# Tuning a nanobody against SecB

The target, protein-export protein SecB from Pseudomonadota: MSMQSPEGGPPPADSPHLRVIAQYVKELSFRNPMAATSARAADAQPTIDMGVEVKSRPIGDAGDAYEVDLHISVDAKRDDQAMFSVDLTYSGLFQFMNVQQSDVEPLLWIECPRLLFPFSRQILAEITREGGYPPLLINPIDFTPLYWAELREREAKGAPVDFQQPNPFGEPR

The starting binder, a 115-residue nanobody: EVQLVESGGGLVQAGESLRLSCAASGSTSGILRMGWYRQPPGKQREGVAAITIGGDIYYAESVKGRFAISKANAKNTVYLQMNSLRPEDTAVYYCKVQRFLVNYWGQGTQVTVSS

Structure prediction before any mutation:
């Protein structure tokens, strides 16, 4: 039976949901080569270059649990000289309960990192403050375009197989 | 969080065409699936067509070859082109949007096909 009911009644006891089993810093590195001089700069407006990457992998044999890595890299420079850099991988262990297989991959790329992001944002703010800088408060990230970019990249490489997804209405067109 | 605005219903003769549209607004990041359901008079609501975030398309057997679902990603809008309409296609048509694990429904638009 499809998990997507056309009626809007109360959700059944086994409705689809996502469980966060654990979350943790997997890797964190911070470099601060200008620490001794950063407080003296009269014009200390850095150029910030930020990268975001999402990776995941199955955990265990039951096919319902995954580790998701949210990797955020920050490089701050002033006049092409390194000011500070951060590499953070903040991860979570997620279990999908009663979730359609066709939804698993989008949830891994979009929902899971969205749930992890506020914690990673706070870690970045704290480590930069401890480095002697104003706290770096990155703006919210929309992970949907990241997933669209991944899908386009698979298509451009001629990926031989997309996931075969159950059809709640019959065969695909 | 997600607001849906449906349009395009009406009264038509058998064999004619209609195009339904449904625009999603508000918190639209994380939409995994958009689709159309219909409720014929005196019957339960049934699935008509769906399109996933990955571009996979599904149709009910009764509408294959006659209906076409499409979307405009920049507008968060899903369309249902209904060709070769039959009296049995008469129903209230509902837009459905799945954002993450939550489903949102439109208000419904009446389609009436007279013989």
């Amino acid at each position: 039976m499809s998990m997507q009911s056309p009626e809007g009644g109360p959700p059944p006891a086994d409705s689809p949901h996502l469980r966060v089993i654990a979350q943790y810093v997997k890797e964190l590195s911070f470099r601060n080569p200008m620490a001794a001089t950063s407080a003296r700069a009269a014009d200390a407006q850095p150029t910030i270059d930020m990268g975001v990457e999402v990776k995941s992998r199955p955990i265990g044999d039951a096919g319902d649990a995954y580790e998701v890595d949210l990797h955020i890299s920050v490089d701050a420079k002033r006049d092409d000289q390194a000011m500070f850099s951060v590499d953070l991988t903040y991860s979570g262990l997620f279990q999908f309960m009663n979730v359609q297989q066709s939804d698993v991959e989008p949830l891994l790329w979009i929902e899971c990192p969205r749930l992890l992001f506020p914690f990673s944002r706070q870690i970045l703010a704290e480590i930069t403050r401890e480095g002697g800088y104003p706290p770096l408060l990155i703006n919210p990230i929309d992970f949907t375009p990241l997933y669209w970019a991944e899908l386009r990249e698979r298509e451009a490489k001629g990926a031989p197989v997309d996931f075969q997804q159950p059809n709640p209405f019959g065969e695909p067109r | 969080e997600v607001q849906l605005v449906e349009s395009g219903g009406g009264l038509v003769q058998a064999g004619e065409s209609l195009r339904l549209s449904c625009a999603a607004s508000g918190s639209t990041s994380g939409i995994l699936r958009m689709g159309w359901y219909r409720q014929p008079p005196g019957k339960q609501r049934e699935g008509v067509a769906a399109i996933t975030i990955g571009g996979d398309i599904y149709y009910a057997e009764s509408v294959k070859g006659r209906f076409a679902i499409s979307k405009a990603n920049a507008k968060n809008t899903v369309y249902l082109q209904m060709n070769s309409l039959r009296p049995e296609d008469t129903a209230v048509y509902y837009c459905k949007v799945q954002r993450f694990l939550v489903n949102y429904w439109g208000q419904g638009t009446q389609v009436t096909v007279s013989s």

The site centers on two helical stretches of the target, Ser102 to Arg114 and Thr144 to Leu151. In the binder's first recognition loop, CDR1, Ser29 and Gly30 hydrogen-bond to target Thr144, Leu32 rests on target Pro106 and Leu107, and Arg33 forms a salt bridge with target Asp103. In CDR2, Ile53 spans both stretches, while CDR3 presents Phe100 and Leu101.

Residues are numbered sequentially along each chain, without an antibody numbering scheme. Every structure and binding effect here is computed; none comes from a measurement. Each round modifies the running best, which is initially the starting binder.

Round 1. With I53W+G54S, does the binder become less sticky toward the target? Prediction: yes, less sticky. Before these CDR2 swaps, binder Ile53 nestles against target Pro106, Tyr147 and Trp148, and binder Gly54 grazes target Leu151. The variant cannot be placed reliably on the target. Tryptophan may be too bulky for that space, but its effect cannot be separated from the serine's. Neither swap is kept.

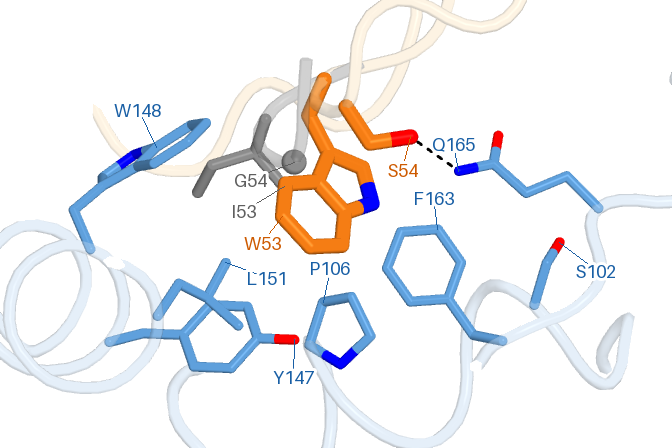
I53W+G54S near target Pro106, Tyr147, Trp148 and Leu151, with old side chains in gray, new ones in orange and target residues in blue. Each close-up shows one of several predicted models, with close polar atoms joined by dashes; the text goes by what most predictions agree on, which may be fewer bonds.

Round 2. How does S29R alter the interaction between binder and target? Prediction: the interaction is diminished. Binder Ser29, in CDR1, hydrogen-bonds to target Asp142 and Thr144. Arginine might seem a natural partner for that aspartate, yet the variant's position is uncertain. Its long, positive side chain may fit poorly so near target Arg114. Serine stays.

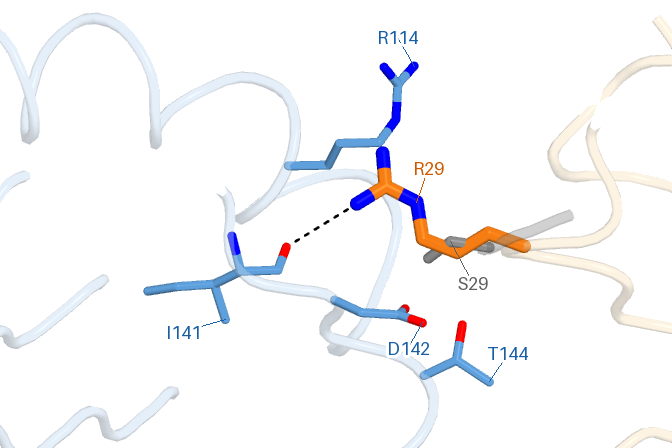
S29R with target Arg114, Asp142 and Thr144.

Round 3. Put plainly, does K96H help or harm binding? Prediction: it harms. Binder Lys96, at the base of CDR3, has no lasting contact with the target, and the histidine variant yields no dependable complex. The contacts do not explain the loss, though an effect on the loop's shape is possible. The swap is dropped.

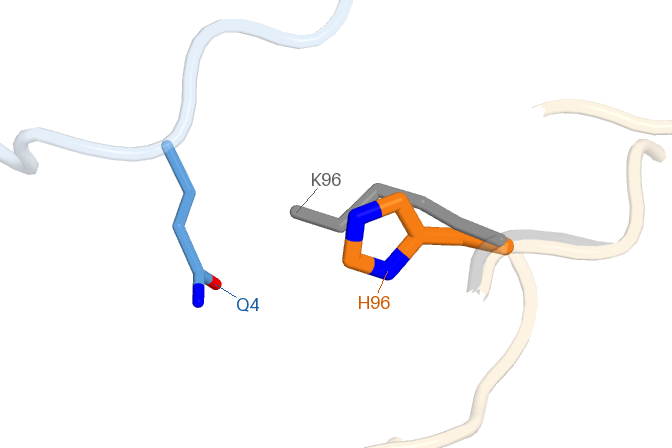
K96H laid onto the earlier design's pose, with target Gln4.

Round 4. True or false: L101W strengthens binding to the target? Prediction: false; binding gets weaker. Binder Leu101, in CDR3, fits between target Pro16, His17 and Leu107. With tryptophan there is no trustworthy arrangement of the two proteins, which suggests that this nook takes a leucine more readily than a broad double ring. The starting binder remains the running best.

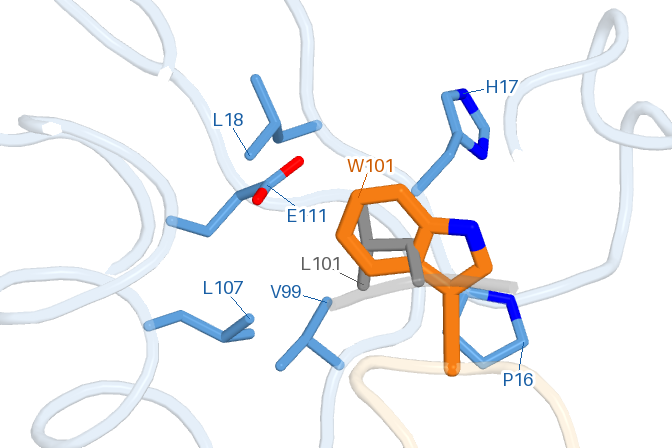
L101W among target Pro16, His17, Leu18 and Leu107.

Round 5. Is Y58N a neutral change as far as binding goes? Prediction: no, it is beneficial. In CDR2, binder Tyr58 hydrogen-bonds to target Gln165 and leans on Pro168. Asparagine gives up that bond and, as the binder repositions, lies against both target Pro168 and Phe169. The smaller side chain may let this part of the target settle more comfortably. Y58N is carried forward.

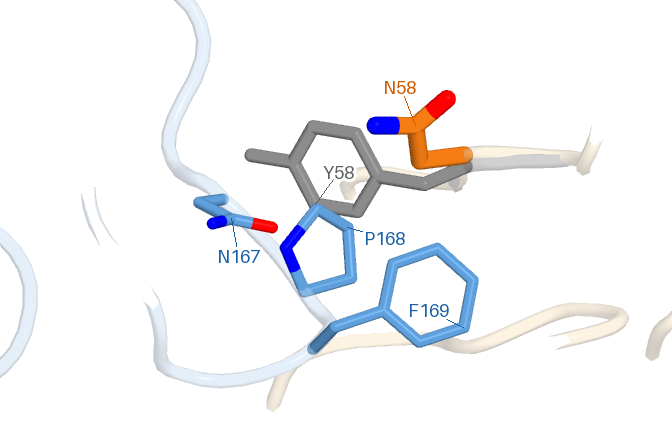
Y58N with target Asn167, Pro168 and Phe169, the old binder laid onto the new pose.

Round 6. Up, down or flat: how does I53L affect binding? Prediction: down. Leucine at this CDR2 position keeps target Tyr147 but trades Pro106 and Trp148 for Thr144. Elsewhere, binder Leu32 loses target Leu107 and binder Asn73 loses target Trp148, although binder Arg33 gains target Phe169. Leucine and isoleucine are the same size, so the location of the branch probably matters. Ile53 stays.

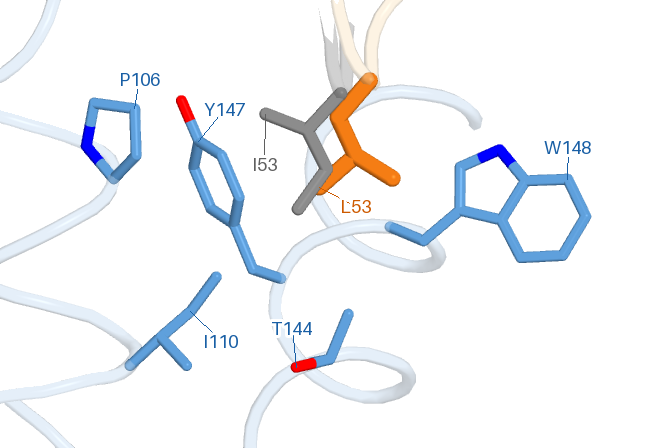
I53L with target Pro106, Thr144, Tyr147 and Trp148.

Round 7. Does F100L make the binder less sticky toward the target? Prediction: no, about equally sticky. Binder Phe100, in CDR3, covers target Ile110, Glu111 and Arg114. Leucine keeps the first two and reaches target Leu107 in place of Arg114, while binder Ile53 slips off target Pro106. The gains and losses appear to balance, so a ring seems optional here. The running best keeps Phe100.

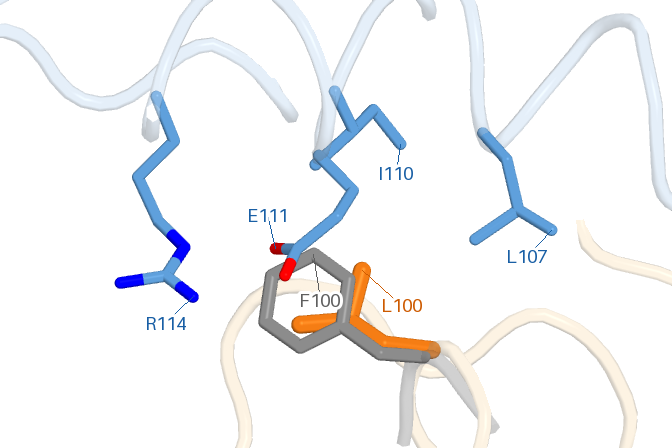
F100L against target Leu107, Ile110, Glu111 and Arg114.

Round 8. What does L32Y do to the interaction? Prediction: it is greatly diminished. Binder Leu32, in CDR1, sits against target Asp103, Pro106 and Leu107, and the tyrosine variant finds no convincing placement. One possible cause is the hydroxyl, since burying a polar group on a largely nonpolar patch is costly unless it finds a hydrogen-bond partner. The swap is discarded.

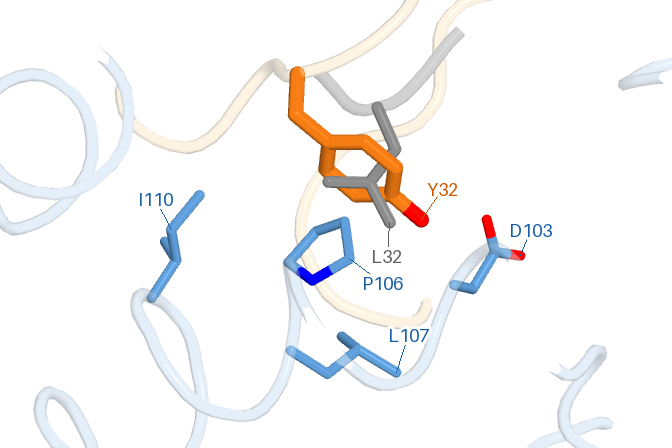
L32Y with target Asp103, Pro106, Leu107 and Ile110.

Round 9. Does L32R+I53L help or harm binding? Prediction: it harms, by a wide margin. Binder Leu32 and Ile53 both touch target Pro106, from CDR1 and CDR2 respectively, and with both replaced the complex is too uncertain to read. I53L is already unfavorable alone. The larger loss here suggests an added cost from bringing a charge onto the nonpolar patch, even with target Asp103 nearby. Both swaps are dropped.

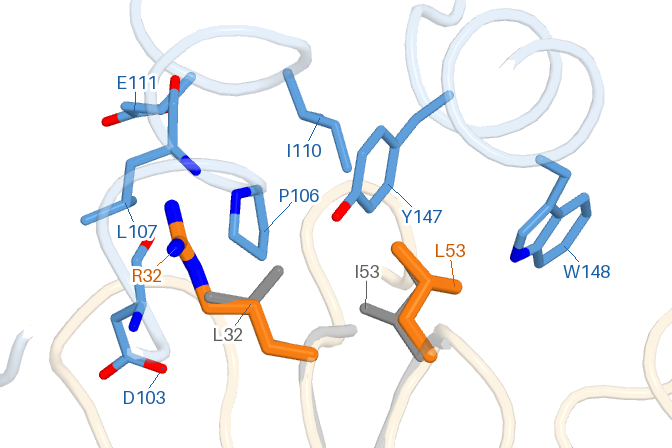
L32R+I53L laid onto the earlier design's pose, with target Asp103, Pro106, Leu107, Tyr147 and Trp148.

Round 10. Is I51V neutral for binding? Prediction: yes, essentially neutral. Binder Ile51, in CDR2, only brushes target Pro168, and the shorter valine makes no consistent contact. That light touch apparently contributes little. The running best is unchanged.

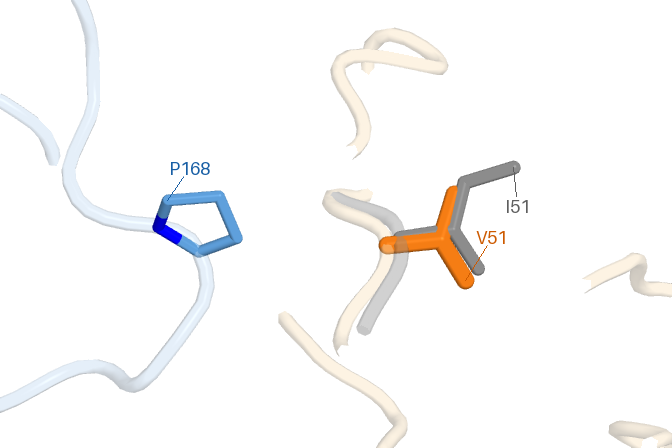
I51V with target Pro168.

Round 11. Does binding go up, go down or stay flat with G54Q+I57K? Prediction: up. Both swaps lie in CDR2, and the binder adjusts its seat. Where glycine only skims target Leu151, binder Gln54 lies along target Tyr147 and Leu151, hydrogen-bonding to Tyr147 and to the backbone of target Ser102. Binder Lys57 gives up isoleucine's faint contact with target Pro168. Glutamine's bridge between the helical stretches is a plausible explanation, but neither swap is tested alone. Both join Y58N in the running best.

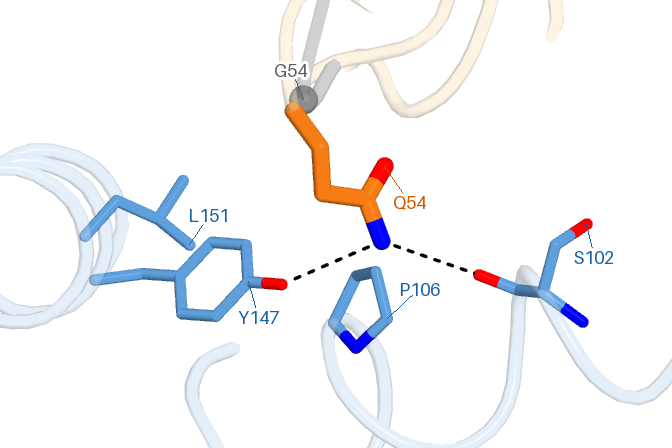
G54Q with target Ser102, Pro106, Tyr147 and Leu151.

Round 12. With I53V, does the binder become less sticky? Prediction: yes, less sticky. Binder Val53 retains target Pro106 and Tyr147 and adds both packing and a backbone hydrogen bond with Trp148. Over in CDR1, however, binder Ser29 loses its hydrogen bonds to target Asp142 and Thr144, and binder Gly30 loses its backbone bond to Thr144. The shorter side chain may gain locally at the expense of the overall fit. Isoleucine is retained.

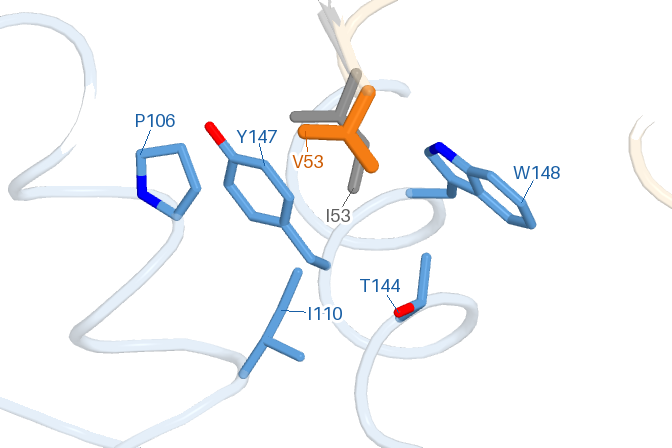
I53V with target Pro106, Thr144, Tyr147 and Trp148.

Round 13. How does L32F alter the interaction? Prediction: it is enhanced. Binder Phe32 meets the same target residues as leucine, namely Asp103, Pro106 and Leu107, while the binder shifts and its Leu101 parts from target Val99. A flat, nonpolar ring may cover the patch more fully. Since tyrosine differs only by its hydroxyl, that group becomes the likelier culprit in round 8, although the running best has changed in between. L32F is carried forward.

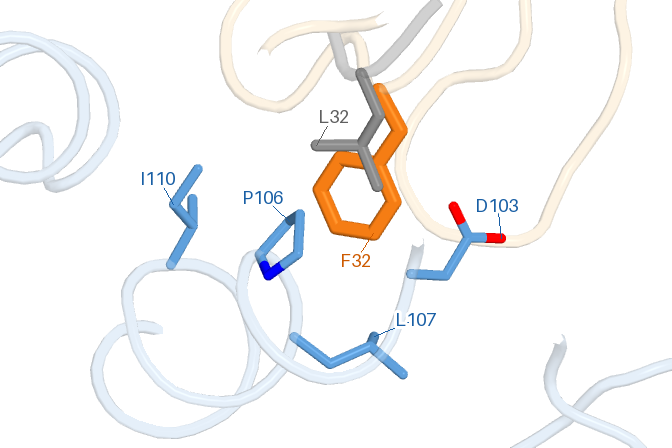
L32F with target Asp103, Pro106, Leu107 and Ile110.

Round 14. True or false: F100I strengthens binding? Prediction: false; binding gets much weaker. Binder Phe100 lies across target Ile110, Glu111 and Arg114, whereas the isoleucine variant has no well-defined place on the target. Leucine is tolerated in round 7, so losing the ring is unlikely to be the whole story. Isoleucine branches right beside the backbone, which may crowd the helix or distort CDR3. Phe100 stays.

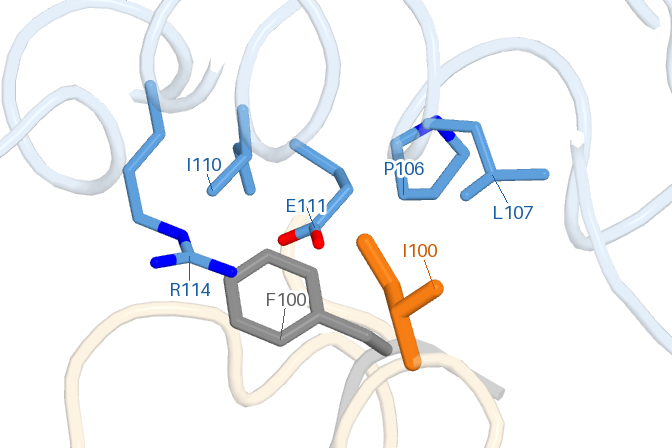
F100I with target Leu107, Ile110, Glu111 and Arg114.

Round 15. Up, down or flat: what does I53V do now that the binder carries Phe32? Prediction: down. Valine again adds packing and a backbone hydrogen bond with target Trp148. The binder moves, bringing its Phe32 onto target Ile110 and its Leu101 onto target Asp103, but binder Ser29 and Gly30 lose the same hydrogen bonds as in round 12. The extra packing apparently fails to compensate for the altered seating. The swap is set aside.

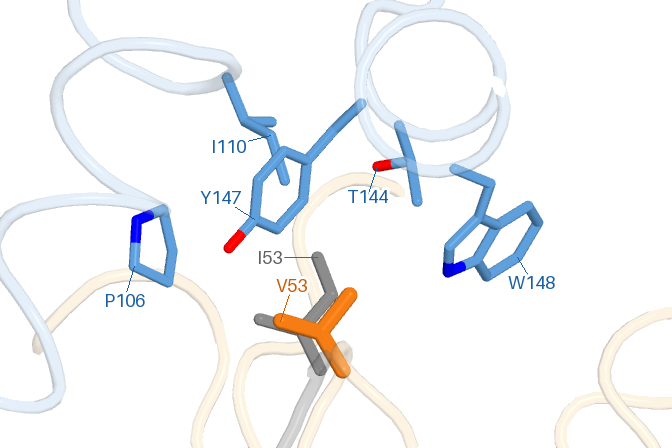
I53V near target Pro106, Ile110, Thr144, Tyr147 and Trp148.

Round 16. Does S29D leave the binder less sticky? Prediction: no, about equally sticky. Binder Asp29 gives up serine's hydrogen bonds and only skims target Arg114, Asp142 and Thr144, while binder Ile53 gains a backbone hydrogen bond to target Trp148. Serine's bonds therefore seem replaceable, and their loss alone probably does not explain the I53V results. The running best keeps Ser29.

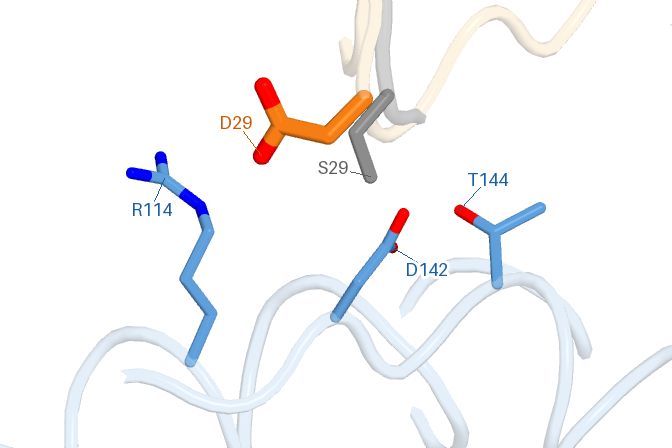
S29D with target Arg114, Asp142 and Thr144.

Round 17. What effect does D56A have on the interaction? Prediction: it leaves the interaction essentially unaltered. Neither aspartate nor alanine at this CDR2 position holds a persistent contact with the target. The binder's placement shifts, but the charge appears to matter little. The swap is not adopted.

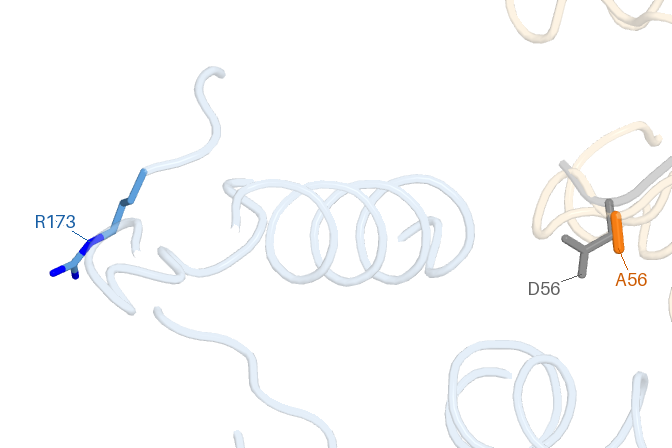
D56A with target Arg173.

Round 18. Does I53V+D56A help or harm binding? Prediction: it harms. Binder Val53 keeps target Pro106 and Tyr147 and adds a backbone hydrogen bond to Trp148, while binder Ala56 stays unengaged. As the binder shifts, its Arg33 picks up target Asn167 and Gly170, and its Ala50 meets target Pro168. However, hydrogen bonds break between binder Ser29 and target Thr144, and between binder Gln54 and the backbone of target Ser102. Rounds 15 and 17 point to valine as the likely cause. Neither swap is kept.

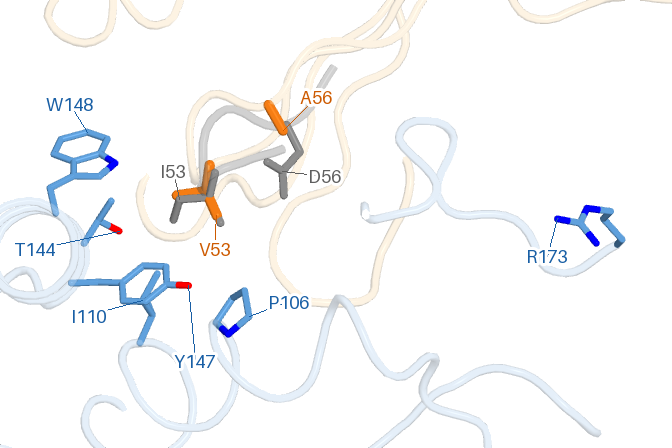
I53V+D56A with target Pro106, Thr144, Tyr147, Trp148 and Arg173.

The best design overall carries L32F+G54Q+I57K+Y58N and is predicted to bind far better than the starting binder, with a confidently modelled interface.

Its sequence: EVQLVESGGGLVQAGESLRLSCAASGSTSGIFRMGWYRQPPGKQREGVAAITIQGDKNYAESVKGRFAISKANAKNTVYLQMNSLRPEDTAVYYCKVQRFLVNYWGQGTQVTVSS

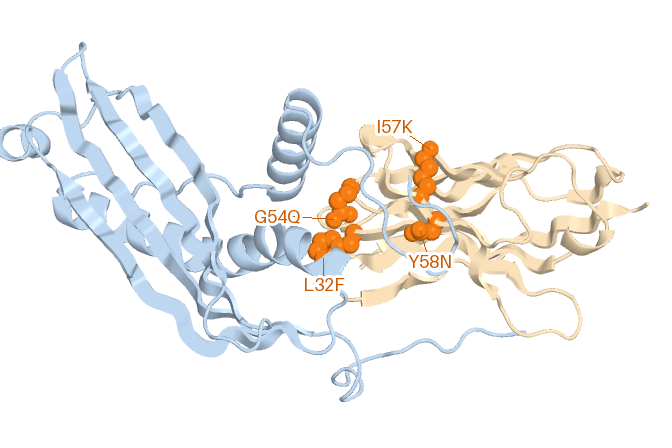
The whole final complex, with the target in pale blue, the binder in pale orange and side chains that differ from the start as orange spheres.

What does SecB want from a binder? The predictions favor a nonpolar core with closely matched shapes. Binder position 32 does best with phenylalanine over target Pro106 and Leu107, and position 53 with isoleucine between target Pro106 and Tyr147. Binder position 100 takes phenylalanine or leucine against target Ile110 and Glu111, and position 101 suits leucine beside target Pro16, His17 and Leu107.

Around that core, the predictions favor asparagine over tyrosine at binder position 58, and a glutamine at 54 that reaches both helical stretches, tested only together with Lys57. Binder Arg33 and Gln98 supply polar partners for target Asp103, and the backbone of binder Gly30 bonds to target Thr144, though no swap probes these directly. The swaps S29D, I51V and D56A make little predicted difference.

The predictions disfavor tyrosine at binder position 32, leucine or valine at 53, isoleucine at 100, tryptophan at 101, arginine at 29 and histidine at 96. Arginine at 32 and tryptophan at 53 also look unpromising, although each appears only alongside another swap.